# Nanobody variants against an archaeal SAM domain-containing protein

Target, an archaeal SAM domain-containing protein: MSYEILWDDKVRDFLRKIHKDESRRIIKKVNSIVDDPRHYLETLVDIRSYKLRIGDFLALIDIDDLKKSISVVLIGHRKEIYKYIQRSGFNKK

Starting nanobody, numbered sequentially rather than by an antibody scheme: QLQLVESGGGLVQAGGSMRLSCAASRNTKIYSAGWHRQAPGKQRELVAKIILRTTLYADSVKGRFTISRDNTKNTVYLQMNSLKVEDTAVYYCAAPQLARDPDYWGQGTQVTVSS

The two are predicted to dock like this:
């Protein structure tokens, strides 16, 4: 029923490095969407992927319905995430 | 310092198949990558790109080439089928990195298609 959360190792490292209040907020937000992820996620239409905003941070989310999992692939400030997508050649301005 | 290493190039007869691999050094996962190629005397051109599950192909390779990601090792592949002499080029792997520029580029692997 609920989706399993898979955290990329680089995302785990990021969460360890930032202030504990920020990492706690991020973890709580991601845990809150597992029953119906698509209800809370916004599409990144150009890359057929999803984003979750948590304050000043943006998380790039991949959904695997076959495995019933959501993967937190990348996290950073909004500017950094959109630059990453832009450099991938799929950016929507 | 992160590096991308291409492998799998070589000599193949027209109509044949070949698979290229692109691996990041260390344990860095690749979520976005592209294959580019450069034939002698020509400009480097995009062949295929992938971010997560989304792919895009140059018109000249659609239906013949397939880009994919290994879910576990963050290796990116280019499966090339129905190869033509015109596909002869050095093939480069490139990938962006968060909060870093420029993109990482491999050193290239030669693909030679003989008639």
């Amino acid at each position: 029923m609920s989706y399993e959360i898979l955290w990329d190792d680089k995302v785990r490292d990021f969460l360890r490095k930032i202030h504990k209040d920020e990492s706690r907020r991020i973890i709580k937000k991601v845990n809150s969407i597992v029953d119906d992820p698509r209800h809370y996620l916004e599409t990144l239409v150009d890359i057929r992927s999803y984003k979750l905003r948590i304050g000043d941070f943006l998380a790039l989310i991949d959904i695997d319905d076959l495995k019933k999992s959501i993967s937190v692939v990348l996290i950073g400030h909004r500017k950094e995430i959109y630059k990453y997508i832009q450099r991938s050649g799929f950016n929507k301005k | 310092q992160l590096q991308l290493v291409e492998s799998g190039g070589g000599l193949v007869q027209a109509g044949g198949s070949m698979r290229l691999s692109c691996a990041a050094s260390r344990n860095t996962k690749i979520y976005s990558a592209g294959w580019h190629r450069q034939a002698p005397g020509k400009q480097r051109e995009l062949v295929a790109k992938i971010i997560l599950r989304t792919t895009l192909y140059a018109d000249s390779v659609k239906g013949r080439f397939t880009i994919s990601r290994d879910n576990t090792k963050n290796t990116v592949y280019l499966q090339m089928n129905s190869l033509k002499v015109e596909d002869t080029a050095v093939y480069y792997c490139a990938a962006p990195q968060l909060a870093r520029d420029p993109d990482y580029w491999g050193q290239g692997t030669q693909v030679t298609v003989s008639s």

All structures and effects on binding were computed, not measured in a laboratory.

## 1. Tyr31 to Lys

When the binder acquired Tyr31 to Lys in CDR1, the complex was predicted to be less stable, so the starting design remained the incumbent. Tyr31 had hydrogen-bonded to target Asp8 and rested against Asp8 and Val73, whereas the variant could not be placed reliably. Although lysine can pair with aspartate, it apparently could not replace the ring and its hydroxyl.

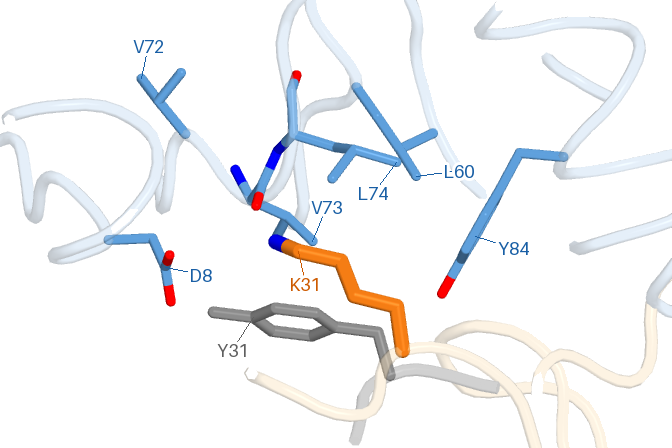
Tyr31 (gray) to Lys (orange), overlaid on the earlier pose, with target residues including Asp8 and Val73 in blue. These views use one predicted model apiece and draw its polar contacts as dashes; some don't hold up in repeat predictions, and the text doesn't count them.

## 2. Leu98 to Lys

The Leu98 to Lys variant, altered in CDR3, was expected to bind worse than the incumbent and was dropped. Leucine had lain against target Leu74, Glu80 and Tyr84; with lysine, no dependable binding mode emerged. Despite the nearby glutamate, this patch seemed to favor nonpolar packing over a positive charge.

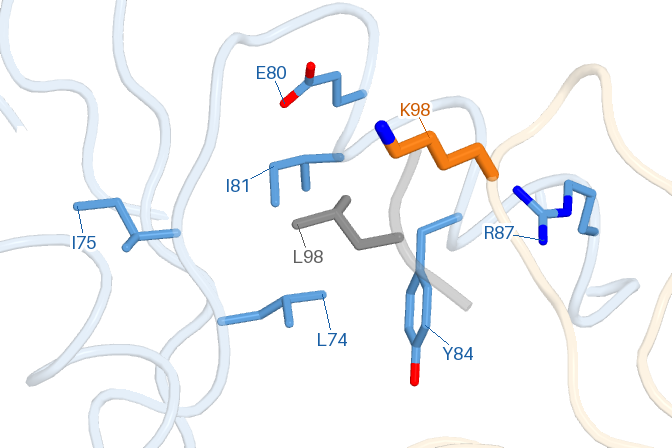
Leu98 to Lys, overlaid on the earlier pose, with target Leu74, Glu80 and Tyr84.

## 3. Ile51 to Phe

Assessed for binding, the CDR2 variant Ile51 to Phe was predicted to be stronger than the incumbent and replaced it. Isoleucine had reached target Ile47 and Phe90. Phenylalanine kept these and added Leu60, Tyr84, Ile85 and Ser88, suggesting that the larger ring filled a mostly hydrophobic hollow. Binder Lys49 also gained a hydrogen bond to the backbone of target Gly89.

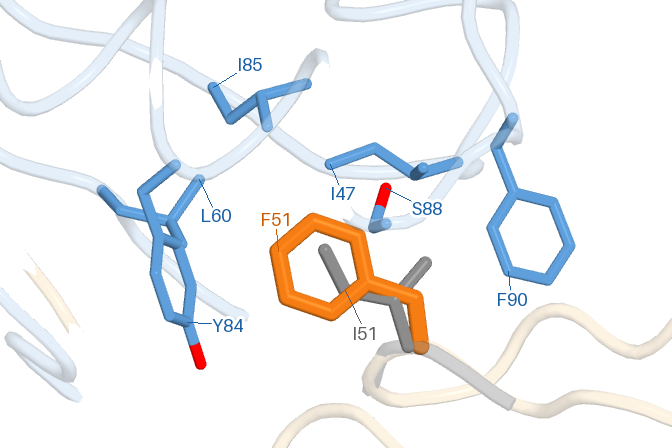
Ile51 to Phe, with target Ile47, Leu60, Tyr84, Ile85, Ser88 and Phe90.

## 4. Lys49 to Leu

With Lys49 to Leu introduced in CDR2, predicted affinity fell, and the incumbent stood. Lysine had contacted target Gly89 and Phe90 and hydrogen-bonded to the Gly89 backbone. The variant's placement was uncertain, perhaps because a leucine side chain cannot donate that bond.

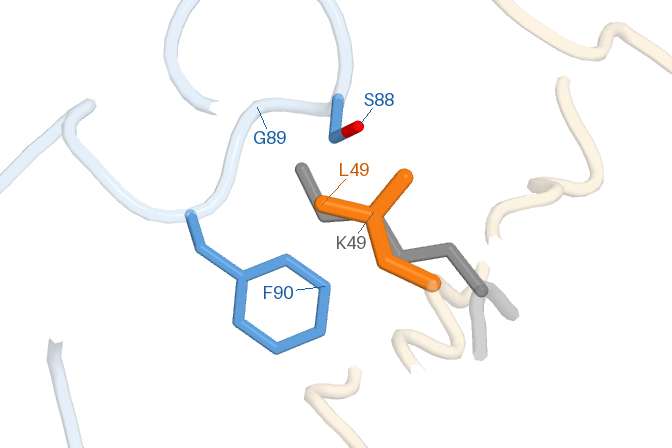
Lys49 to Leu, with target Ser88, Gly89 and Phe90.

## 5. Arg53 to Gly

Arg53 to Gly in CDR2 was computed to be affinity-lowering and was not kept. Arginine had formed a salt bridge with target Asp62 and, through its backbone, a hydrogen bond to target Arg48. The variant gave no trustworthy arrangement. Losing the charge pair and loosening the loop may both have contributed.

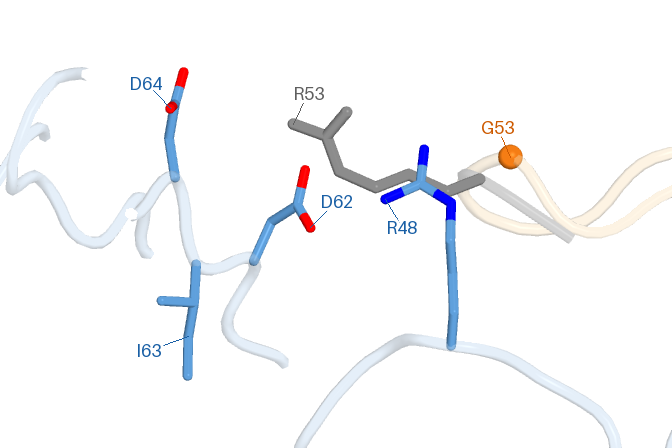
Arg53 to Gly, with target Arg48 and Asp62.

## 6. Leu98 to Asp

Once the binder carried Leu98 to Asp, the modelled complex was less stable, leaving the incumbent unchanged. Leucine had packed against target Glu80, Ile81 and Tyr84, but the variant could not be positioned with confidence. A short, acidic side chain would probably cover this surface poorly and repel Glu80.

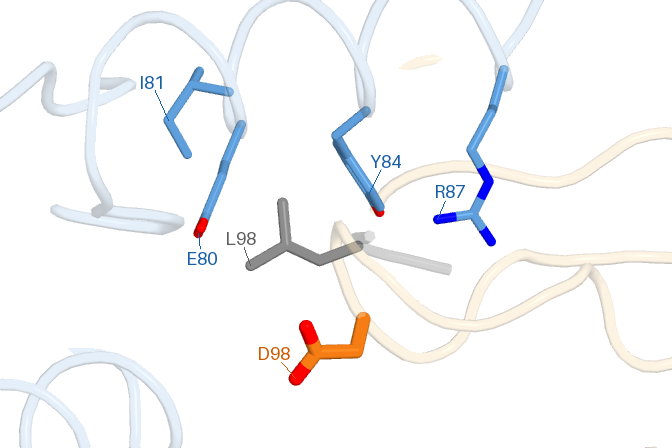
Leu98 to Asp, with target Glu80, Ile81 and Tyr84.

## 7. Ala99 to Gly

The Ala99 to Gly variant, altered in CDR3, was expected to bind better and became the incumbent. Alanine had only grazed target Glu80 and Arg87, and glycine merely brushed Glu80. These contacts did not explain the gain, although glycine's backbone freedom may have helped.

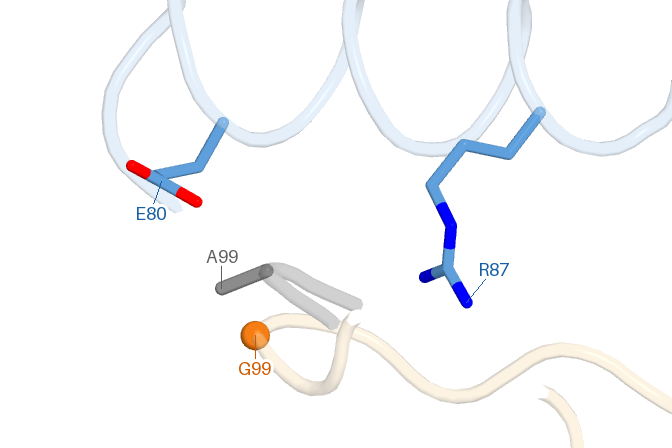
Ala99 to Gly, with target Glu80 and Arg87.

## 8. Ser32 to Gly

For Ser32 to Gly in CDR1, computed binding was far weaker than the incumbent's, and the mutation was discarded. Serine's hydrogen bond to target Ser88 disappeared, and glycine scarcely reached target Tyr84. Elsewhere, binder Lys29 gained a salt bridge with target Asp8, while binder Tyr31 and Leu52 lost packing against target Asp8 and Leu60, respectively. The missing hydroxyl and a more flexible backbone plausibly unsettled the fit.

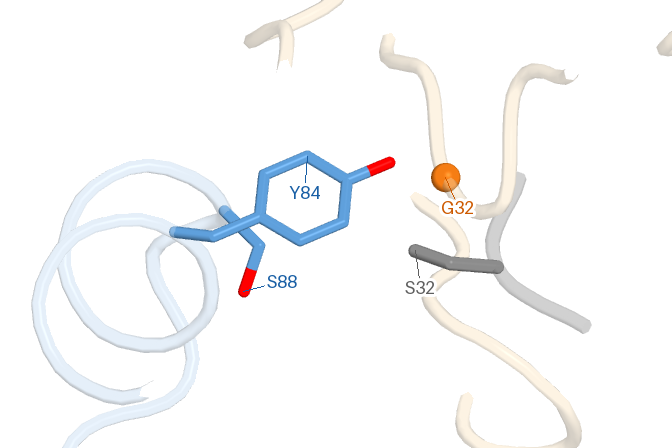
Ser32 to Gly, with target Tyr84 and Ser88.

## 9. Tyr31 to Ala

With Tyr31 to Ala introduced, predicted affinity fell sharply, so tyrosine was retained. Its hydrogen bond to target Asp8 and packing against Asp8 and Val73 gave way to an unresolved binding mode. Together with step 1, this suggested a need for a large ring bearing a polar group.

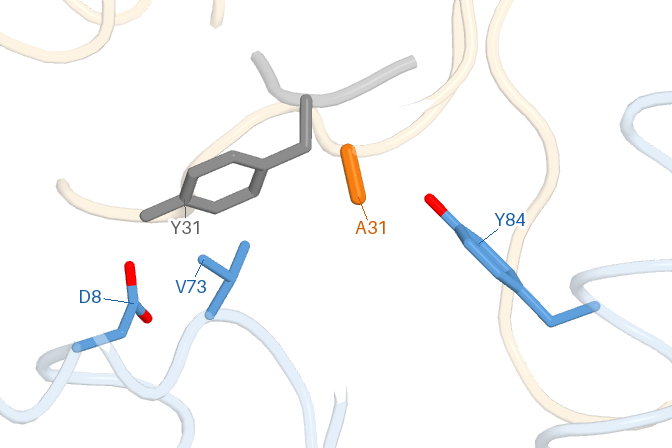
Tyr31 to Ala, with target Asp8, Val73 and Tyr84.

## 10. Pro102 to Thr

Pro102 to Thr in CDR3 was predicted to be roughly affinity-preserving and did not displace the incumbent. Proline had made only glancing contact with target Arg87, whereas the threonine backbone hydrogen-bonded to it. Losses elsewhere may have offset this, including the packing of binder Tyr31 against target Asp8 and Val73.

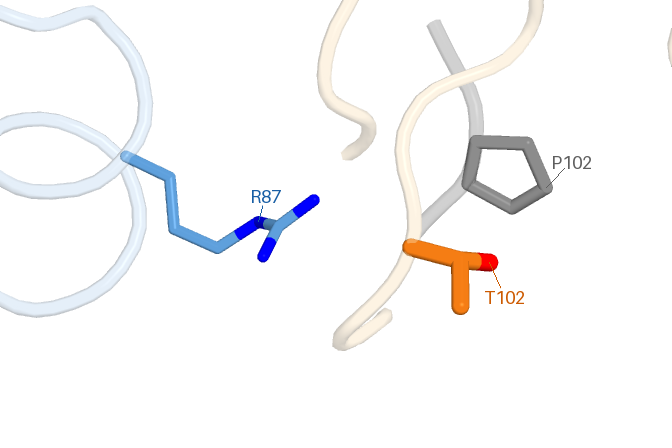
Pro102 to Thr, with target Arg87.

## 11. Pro96 to Ile

When the binder acquired Pro96 to Ile in CDR3, the complex was predicted to be more stable, and the mutation was carried forward. Proline had rested against target Tyr84. Isoleucine kept that contact, reached target Arg87 and made a backbone hydrogen bond to Tyr84. Its bulk and its freedom from proline's ring constraint may have helped. Other contacts also shifted, with binder Lys29 gaining a salt bridge to target Asp8.

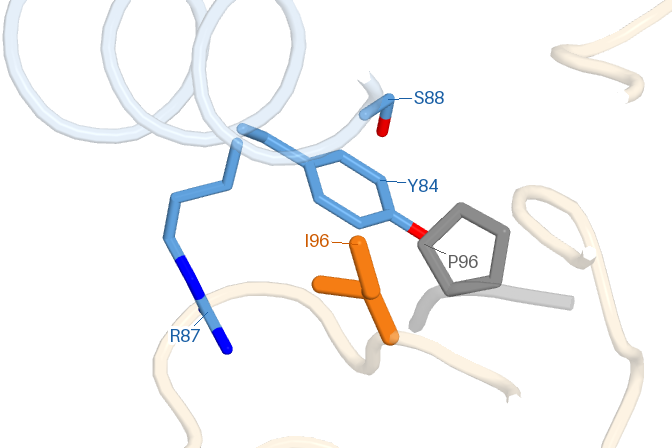
Pro96 to Ile, with target Tyr84, Arg87 and Ser88.

## 12. Phe51 to Leu

The Phe51 to Leu variant was expected to bind far worse than the incumbent and was set aside. Leucine still met target Tyr84, Ile85, Ser88 and Phe90 and picked up Leu44, but lost Ile47 and Leu60. As with isoleucine, hydrophobicity alone seemed insufficient without the breadth of the aromatic ring.

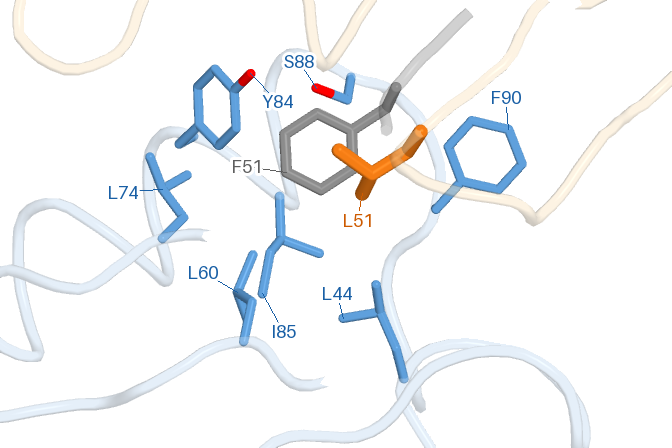
Phe51 to Leu, with target Leu44, Leu60, Tyr84, Ile85 and Phe90.

## 13. Ser32 to Ala

Assessed for binding, Ser32 to Ala was predicted to be weaker than the incumbent, which stayed. Alanine preserved the packing against target Tyr84 but lost the hydrogen bond to target Ser88. Both replacements of Ser32 therefore pointed to its hydroxyl, with alanine's methyl group perhaps limiting the damage relative to glycine.

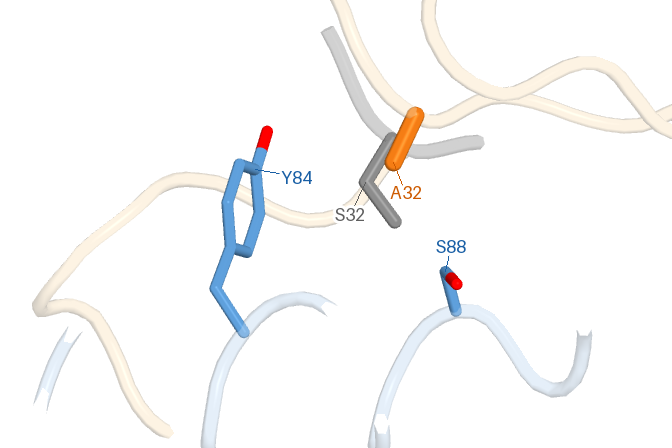
Ser32 to Ala, with target Tyr84 and Ser88.

## 14. Phe51 to Ile and Thr54 to Leu

With Phe51 to Ile and Thr54 to Leu introduced in CDR2, predicted affinity fell steeply, and neither was kept. Phe51 had spanned the hydrophobic hollow, while Thr54 had contacted target Ile47 and Phe90 and hydrogen-bonded to the backbone of target Arg48. The variant yielded no reliable complex. Step 3 suggested that losing the ring contributed, but the effect of Thr54 to Leu was not isolated.

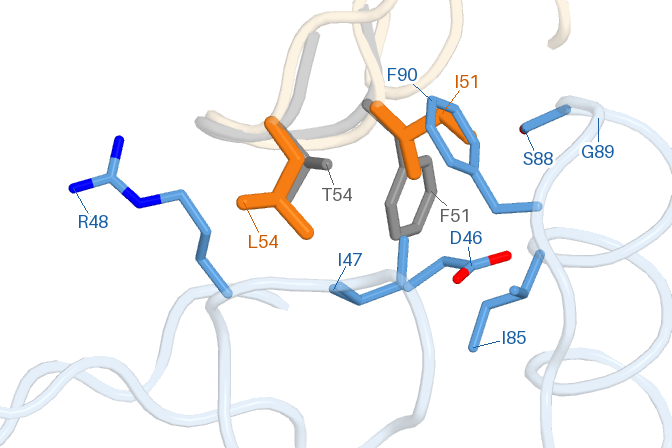
Phe51 to Ile and Thr54 to Leu, overlaid on the earlier pose, with target Ile47, Arg48, Ile85 and Phe90.

## 15. Leu98 to Pro

Leu98 to Pro was computed to be affinity-lowering, and the incumbent held. Proline retained leucine's contact with target Tyr84 but not those with Glu80 and Ile81, and the CDR3 backbone bonds to target Arg87 were rearranged. Since charged residues had also fared worse, this position appeared to need both nonpolar character and reach.

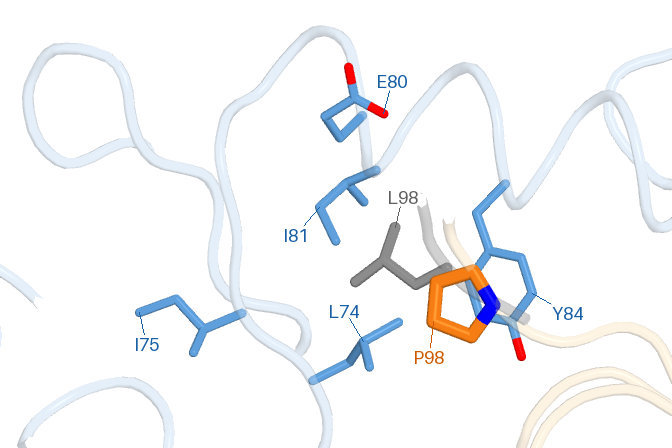
Leu98 to Pro, with target Glu80, Ile81 and Tyr84.

## 16. Leu56 to Asp and Arg100 to Pro

Once the binder carried Leu56 to Asp in CDR2 and Arg100 to Pro in CDR3, the modelled complex was more stable, and the variant became the incumbent. Asp56 lay against target Phe90, as leucine had. Pro100 lost arginine's backbone hydrogen bond to target Arg87 and made no persistent contact, but the backbones of binder Gln97 and Gly99 now bonded to Arg87. Proline may have shaped the loop favorably, although neither mutation could be credited alone.

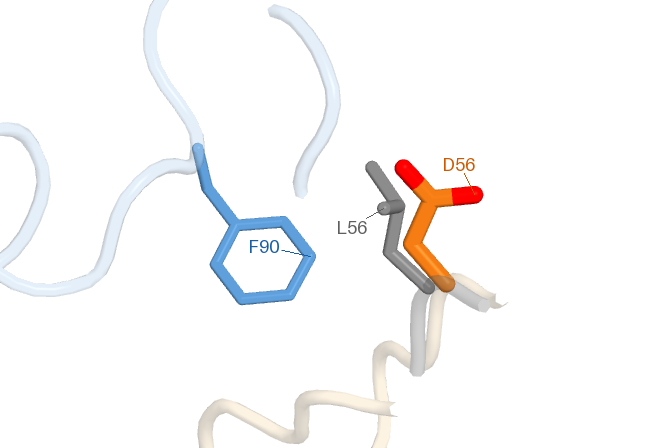
Leu56 to Asp, with target Phe90.

## Final design and target preferences

The best design combined Ile51 to Phe, Leu56 to Asp, Pro96 to Ile, Ala99 to Gly and Arg100 to Pro, and was predicted to bind far better than the start.

Final nanobody: QLQLVESGGGLVQAGGSMRLSCAASRNTKIYSAGWHRQAPGKQRELVAKIFLRTTDYADSVKGRFTISRDNTKNTVYLQMNSLKVEDTAVYYCAAIQLGPDPDYWGQGTQVTVSS

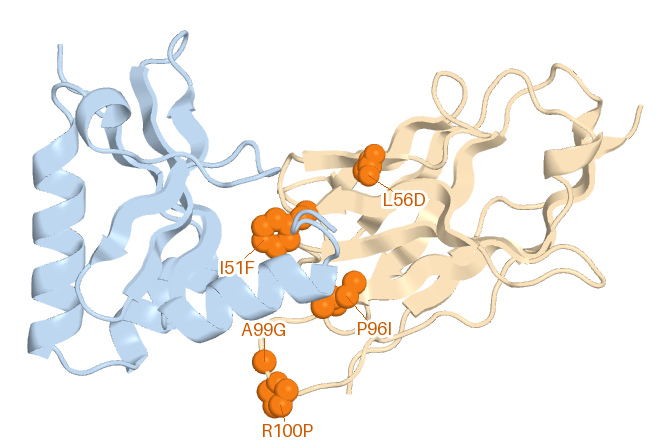
The final complex, with the target in pale blue, the binder in pale orange and side chains that differ from the start as orange spheres.

The predictions favored an aromatic ring at binder position 51, spanning target Ile47, Leu60, Tyr84, Ile85 and Phe90. Along the target helix bearing Tyr84, they favored sizeable aliphatic side chains at binder positions 96 and 98. Binder Gly99 and the Asp56 and Pro100 pair were also preferred, for less certain reasons.

Around this core, they favored specific polar partners: binder Tyr31 for target Asp8, binder Ser32 for target Ser88, binder Lys49 for the target backbone at Gly89, and binder Arg53 beside target Asp62. In the final model, target Arg87 was held by the CDR3 backbone and a salt bridge from binder Asp103, which was never varied.

In the binder, the predictions argued against aliphatic replacements at position 51, charge or proline at 98, loss of the tyrosine ring at 31 or the hydroxyl at 32, leucine at 49 and glycine at 53.